# Tuning a nanobody against alpha-ribazole phosphatase

The target is alpha-ribazole phosphatase from Pseudomonadota: MPLHSLWLLRHGQSAANAGAVTAEAGASPLTELGRQQASRAALEVGRPPDLVVASPFLRARETAEPILRKWPDTPVETWPIHEFTYLSAAKCAGLDVFQRRPLADAYWQRADPHYCDGDDAESFAEFAQRLRDFDARVRALSGFVVAVGHGQFFHAYRRALAHGLATTPQWMRDFRQADLARPIENGQIVRIGPASLAHG

The starting nanobody, numbered sequentially rather than by an antibody scheme, is: QVQLVESGGGLVQPGGSLRLSCAASGRLPSVDTLNWVRQPPGKGLEWVSGIWPIVGYATYADSVEGRFTIIRDNDKKMVYLQMTSLKTEDTAVYYCARTRGGSRKFEYEGQGTQVTVSS

In silico complex, binder last:
């Protein structure tokens, strides 16, 4: 396996992205636009991946499907690369994305890396550990890998590759600002080259 | 250091049903999956079913798909294995096991629960 290539594919638009009230965070399906975005991403995958990795969330698994249909012999694994779940689902029950915004703003204003919003949430420190585990696991691979996942997870991963990763309020605030300013978009592919993966 | 304790095993006739329970001692990190693994008499461990508690995504071994259902109850910190259409080859000690990130490195400390399927 001469080159290691990692593509990070954010899932296509989901019902929650389109403003639907979220009943269960990981269960939001793709919209019709989201399915079109997934199909377009599969067109960009011009050769069979050596591995496809997907988050366990429905929208990520659905986004991976066109790639797996195009390359049916490609192995697929489920990894814990699901979105940062920093707000308690119990507290967010019945809220749409706009109704969640003040809760999200309060969380990021607090910027406490060890705060956990409830039993059904994770702290930033736990999220950071998932990023470290993903990085270590990916660096042990070879060939062409496509990881299908989420905007904040992939943005934080890319930021960590460029700037290091720290479980501090300042890192959290800088990340939040960068993510709000230039989010990874639904269906977007971020390509991580061998130089970034060779160091570490 | 979440501990997992299995229960619900027993003796059942072929074609019967049984529900196994797995009680977790505390909160599971979102990276964890809960799994049922079994050890048939004189054989090694084999994976039966797993679930991501964060989202309820369940997978099954080919040998049990369509007959077994893994179910979570996060409020009670419980995972169940509902077994139907039981066969003699399902006879085993069943363990509830935690894995990180869907790996095959199972962490379990319980004594297991015996399921015996015989006429």

Every structure and binding effect described here is computed, and none has been measured.

## Step 1: Y57R

The binder's Tyr57 rests against Pro56 and Arg61 of the target. Does binding rise when Y57R replaces it with arginine? No, it is predicted to fall sharply.

The variant has no reliable pose, so there are no new contacts to inspect. A plausible reading is that it loses a ring suited to the proline's surface and brings a positive charge toward the target's Arg61. The starting design remains the parent sequence, the best so far and the base for the next substitution.

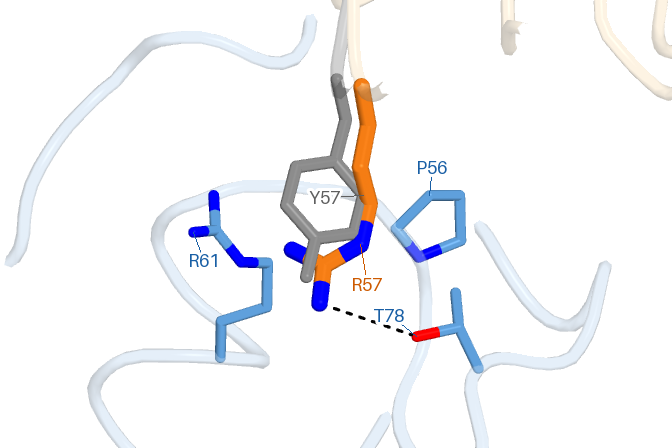
Y57R beside target Pro56, Arg61 and Thr78, with the old side chain in gray, the new one in orange and target residues in blue. Dashes in these pictures mark polar contacts in a single prediction; the discussion ignores those that don't recur across predictions.

## Step 2: Y57Q

Y57Q swaps the same tyrosine, lying on target Pro56 and Arg61, for a neutral glutamine. Is the result a stronger binder, a weaker one or no different? A much weaker one, by prediction.

Gln57 keeps the contact with Arg61 but loses Pro56, and the pose shifts. The binder's Arg27 loses a hydrogen bond to the backbone of target Asp119, its Trp52 leaves target Trp79, and its Arg104 comes near the like charge of target Arg137. A flexible amide apparently cannot supply the flat surface that helps seat the nanobody.

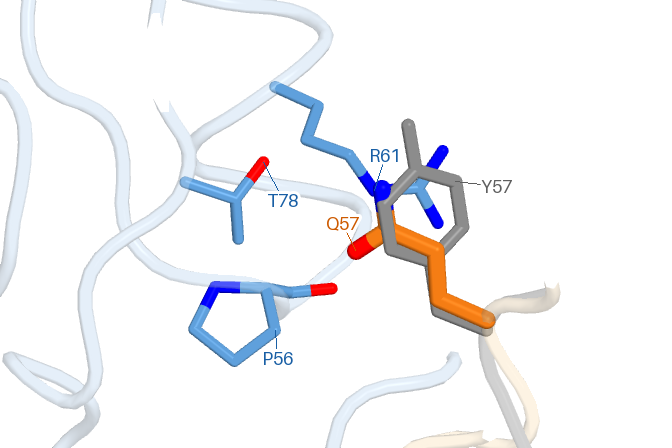
Y57Q with target Pro56, Arg61 and Thr78.

## Step 3: Y57D

Y57D puts a negative charge where the binder's tyrosine meets target Pro56 and Arg61. How would you describe its impact on binding? Strongly negative, according to the prediction.

No dependable pose emerges. Aspartate can pair with arginine in principle, but it is short and costly to strip of water, and it probably cannot replace the ring's packing.

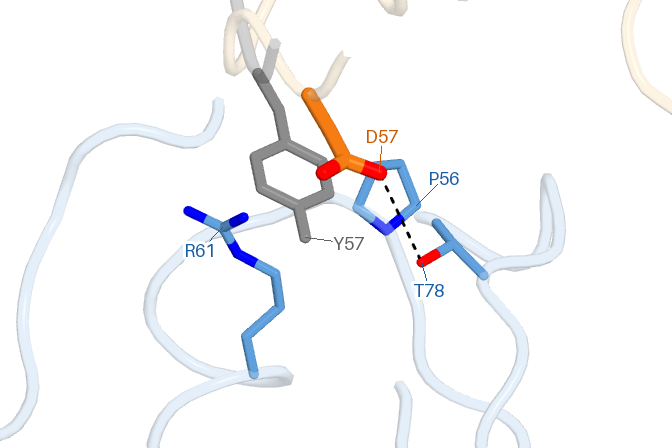
Y57D with target Pro56, Arg61 and Thr78.

## Step 4: W52Y

The binder's Trp52 lies across target Pro56, Thr78, Trp79 and Pro80, and W52Y exchanges it for another aromatic residue. Does that strengthen or weaken the complex? It is predicted to weaken it greatly.

The variant cannot be placed on the target with confidence. Tyrosine's single ring likely covers too little of the patch that tryptophan's fused rings span. The parent sequence keeps Trp52.

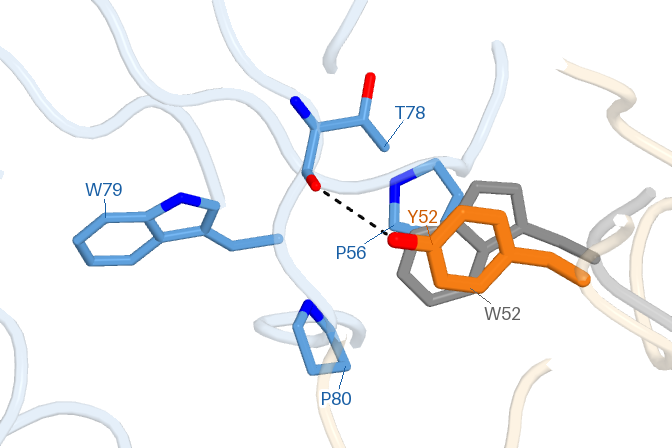
W52Y with target Pro56, Thr78, Trp79 and Pro80.

## Step 5: V55L

The binder's Val55 sits against target Gly26, Pro56 and Phe57. If V55L were the only difference from the parent sequence, would binding remain the same? No, it would be expected to drop steeply.

The modelling settles on no convincing pose. Leucine is nonpolar like valine but reaches farther, which suggests that space here is tight. The substitution is set aside.

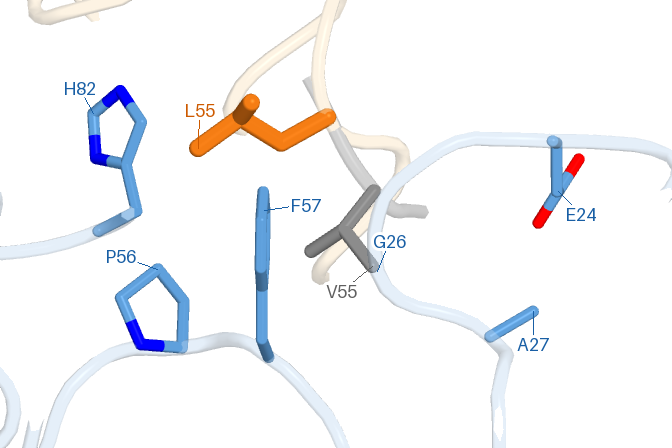
V55L with nearby target residues, including Gly26, Pro56 and Phe57.

## Step 6: G102F

The binder's Gly102 makes no consistent contact with the target, and G102F gives it an aromatic side chain. Should this variant count as a downgrade from the parent sequence? No, it is a predicted upgrade, and G102F is carried forward.

Phe102 settles against target Trp79, Pro80, Ile81, Asp133, Phe134 and Arg137, and its backbone forms a hydrogen bond with Arg137. The gain probably comes from covering a largely nonpolar patch that glycine leaves open. The binder's Arg104 also ends up near target Arg137, but any repulsion seems to be outweighed.

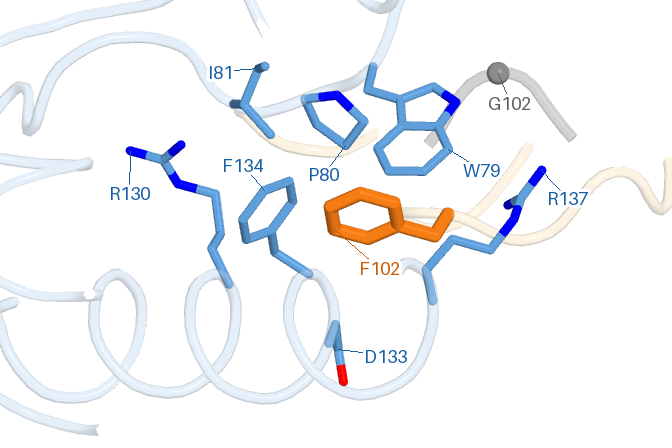
G102F, with the old binder laid onto the new pose, among target residues including Trp79, Pro80, Ile81, Phe134 and Arg137.

## Step 7: F102K

F102K puts a lysine in place of the binder's new ring, which touches target Asp133 and Arg137 as well as the nonpolar patch. Does binding rise? No, the computed binding falls, and Phe102 stays.

Lys102 only grazes target Asp133, Ala136 and Arg137. The binder's Ser30 loses its hydrogen bond to target His82, and its Val31 comes away from target Pro80 and Arg130. New contacts form around target Cys116 and Asp120, though the binder's Asp75 now faces a like charge in the latter. Having an aspartate near the lysine seems a poor trade for burying a ring.

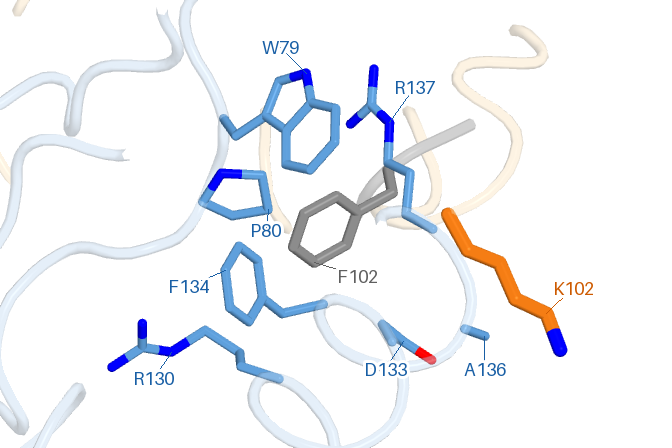
F102K with target residues including Trp79, Asp133, Ala136 and Arg137.

## Step 8: F102N

F102N offers a small, neutral amide to the patch around target Trp79 and Phe134 that the binder's Phe102 covers. Which bin does it belong in: stronger, weaker or unchanged? Weaker, and by a wide predicted margin.

Asn102 merely brushes target Arg137, and the binder's Ile54 loses contact with target Phe57. Asparagine is likely too short and polar for this surface. Together with lysine, it suggests that nonpolar bulk is what matters, and the parent sequence keeps Phe102.

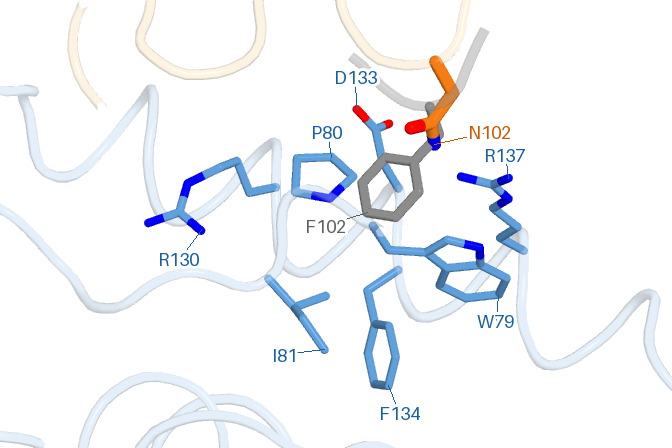
F102N with target residues including Trp79, Ile81, Phe134 and Arg137.

## Step 9: Y57W

In the current parent sequence, Tyr57 touches target Thr78 as well as Pro56 and Arg61. Y57W keeps it aromatic and enlarges the ring system. What is the likely impact on binding? The prediction is strongly negative, so Tyr57 stays.

With no trustworthy pose, contacts cannot explain the result. Tryptophan may be too large or the wrong shape, which would mean that this site selects for tyrosine's dimensions as well as its ring.

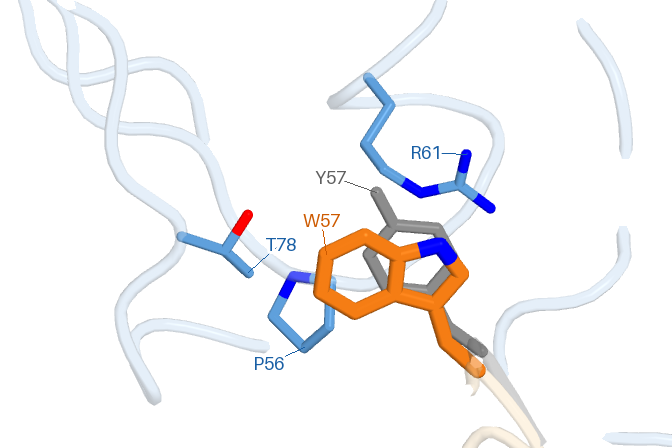
Y57W with target Pro56, Arg61 and Thr78.

## Step 10: V55A

V55A trims the binder's Val55, which contacts target Gly26, Pro56 and Phe57, to a methyl side chain. Does this strengthen or weaken the complex? It strengthens the modelled complex, and V55A joins G102F in the parent sequence.

Ala55 gives up Gly26 but keeps Pro56 and Phe57, while its binder neighbor Ile54 now reaches target His82. A smaller side chain may let the loop sit more snugly, which also fits the poor result with leucine.

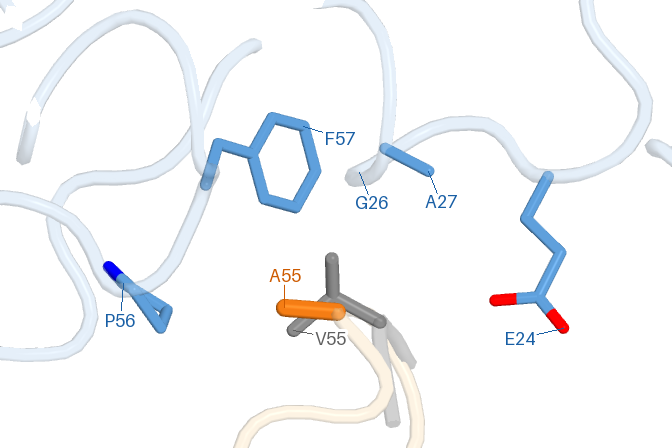
V55A with target Glu24, Gly26, Ala27, Pro56 and Phe57.

## Step 11: R27Q

The binder's Arg27 forms a salt bridge with target Glu126 and a hydrogen bond to the backbone of target Ala121. With R27Q as the only change, would binding hold steady? No, a large decrease is predicted.

The variant finds no well-defined pose. Glutamine can donate hydrogen bonds, but it is shorter and uncharged, so arginine's reach and charge probably anchor the nanobody to this acidic stretch. Arg27 is retained.

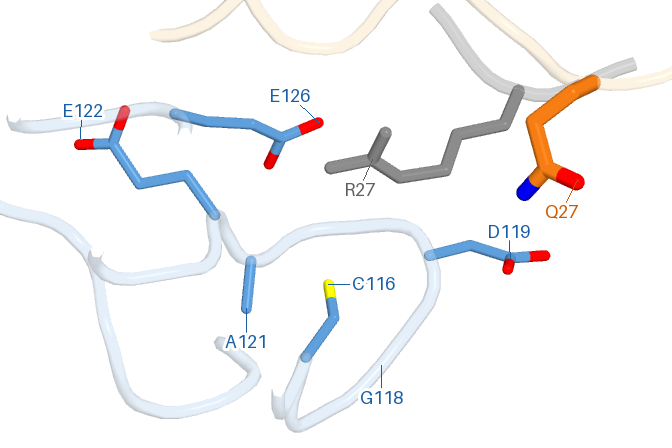
R27Q, with the variant laid onto the earlier design's pose, near target residues including Asp119, Ala121, Glu122 and Glu126.

## Step 12: Y57L and F102P

Y57L replaces the binder's ring on target Pro56, Arg61 and Thr78, while F102P replaces its ring on the patch around target Trp79 and Phe134. Is the pair a downgrade from the parent sequence? Yes, a severe one by prediction, and neither substitution is kept.

Leu57 holds on to Pro56 and Arg61 but loses Thr78. Pro102 touches only target Arg137 and lacks the earlier backbone hydrogen bond, while the binder's Ser30 gains packing against target His82. Both substituted positions lose contacts, so the blame cannot be assigned to either alone.

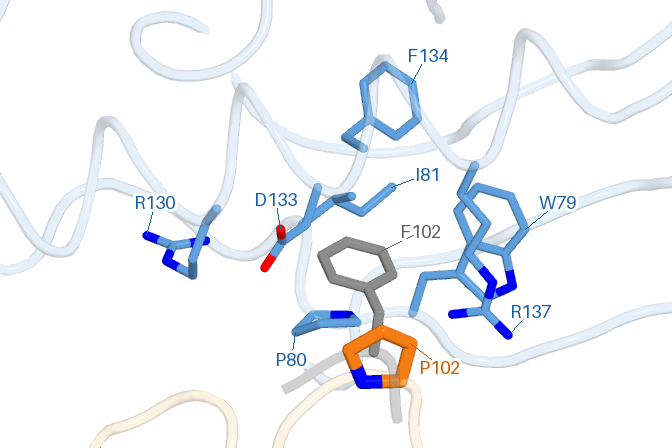
F102P with target residues including Trp79, Pro80, Phe134 and Arg137.

## Step 13: A55S

A55S adds a hydroxyl to the binder's Ala55, which rests on target Pro56 and Phe57. Does binding rise? No, it is predicted to stay about level, and the parent sequence keeps alanine.

Ser55 touches target Gly26, Pro56 and Phe57 and forms a hydrogen bond to the Pro56 backbone. Elsewhere, the binder's Lys77 gains a salt bridge with target Asp119, and its Phe102 loses target Ile81. Serine appears small enough to fit, but its hydrogen bond may only repay the cost of taking a hydroxyl out of water.

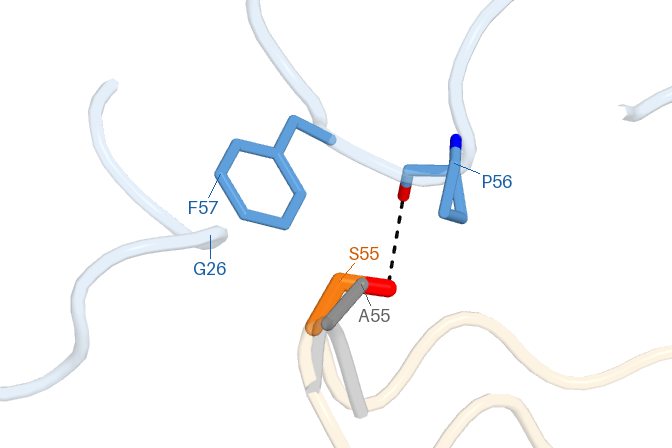
A55S with target Gly26, Pro56 and Phe57.

## Step 14: I54N

The binder's Ile54 leans on target Phe57 and His82, and I54N makes it polar at a similar size. Stronger binder, weaker binder or no change? Weaker, as computed, so Ile54 stays.

Asn54 keeps Phe57 but loses His82. The binder's Ser30 also loses its hydrogen bond to His82, and its Val31 and Trp52 lose target Pro80 and Thr78, respectively. New backbone hydrogen bonds from binder Leu28 and Ser30 to target Asp119 and Asp120 apparently do not compensate. Isoleucine's nonpolar packing may steady the contacts around it.

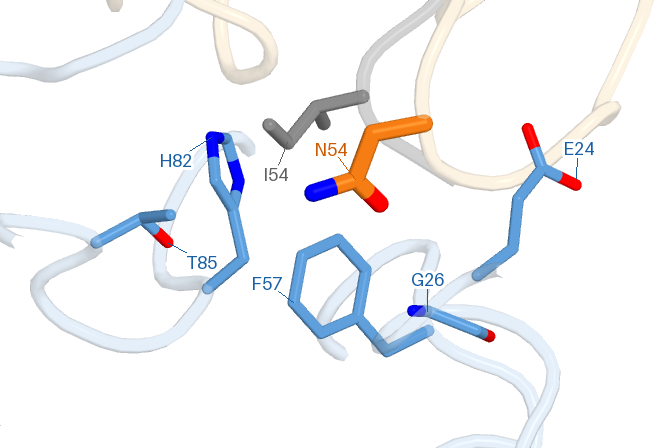
I54N with target residues including Phe57, His82 and Thr85.

## Step 15: D32Y and R100N

Neither Asp32 nor Arg100 of the binder has a persistent contact with the target. D32Y and R100N replace both with neutral side chains. How would you describe their joint impact on binding? Positive, according to the prediction, and both are carried forward.

Tyr32 still makes no lasting contact, and Asn100 only skims target Asp133. The binder's Ser30 gains packing on target His82, and its Phe102 trades packing against target Arg137 for Arg130. These small changes do not clearly explain the gain. An indirect effect on loop shape is possible, and neither substitution can be credited alone.

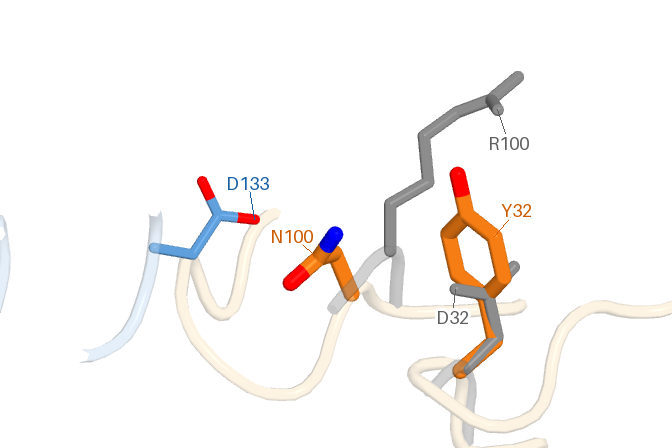
D32Y and R100N with target Asp133.

## The resulting design

The best design combines D32Y, V55A, R100N and G102F. It is predicted to bind far better than the start, with a confidently modelled interface.

Its sequence is: QVQLVESGGGLVQPGGSLRLSCAASGRLPSVYTLNWVRQPPGKGLEWVSGIWPIAGYATYADSVEGRFTIIRDNDKKMVYLQMTSLKTEDTAVYYCARTNGFSRKFEYEGQGTQVTVSS

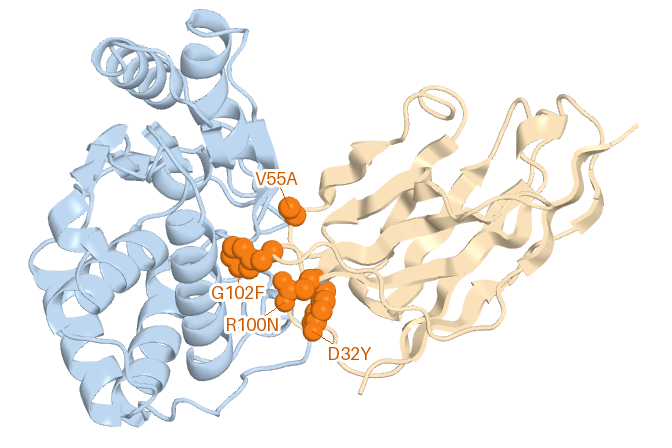
The whole final complex, with the target in pale blue, the binder in pale orange and side chains that differ from the start as orange spheres.

## What this target wants from a binder

The predictions favor an interface built on well-fitted aromatic residues. The binder's Trp52 spans target Pro56 and Thr78 through Pro80, its Tyr57 lies on target Pro56, Arg61 and Thr78, and its Phe102 covers the patch around target Trp79, Ile81 and Phe134. Between the first two, the binder does best with nonpolar Ile54 and a small residue, alanine or serine, at position 55.

Polar contacts complete the interface. The predictions favor a long, positive side chain at binder position 27, facing target Glu126. The binder's Arg72 and Lys77 pair with target Glu24 and Asp119, its Ser30 bonds to target His82, and its Val31 adds packing on target Pro80 and Arg130, though none of these is tested by substitution. Binder Tyr32 and Asn100 are favored as a pair, for uncertain reasons.

On the binder, the predictions argue against charged or amide side chains at 57 and 102, asparagine at 54, extra bulk at 55 and loss of the arginine at 27. They also discourage treating aromatic residues as interchangeable, since both a smaller ring at 52 and a larger one at 57 carry a heavy predicted cost.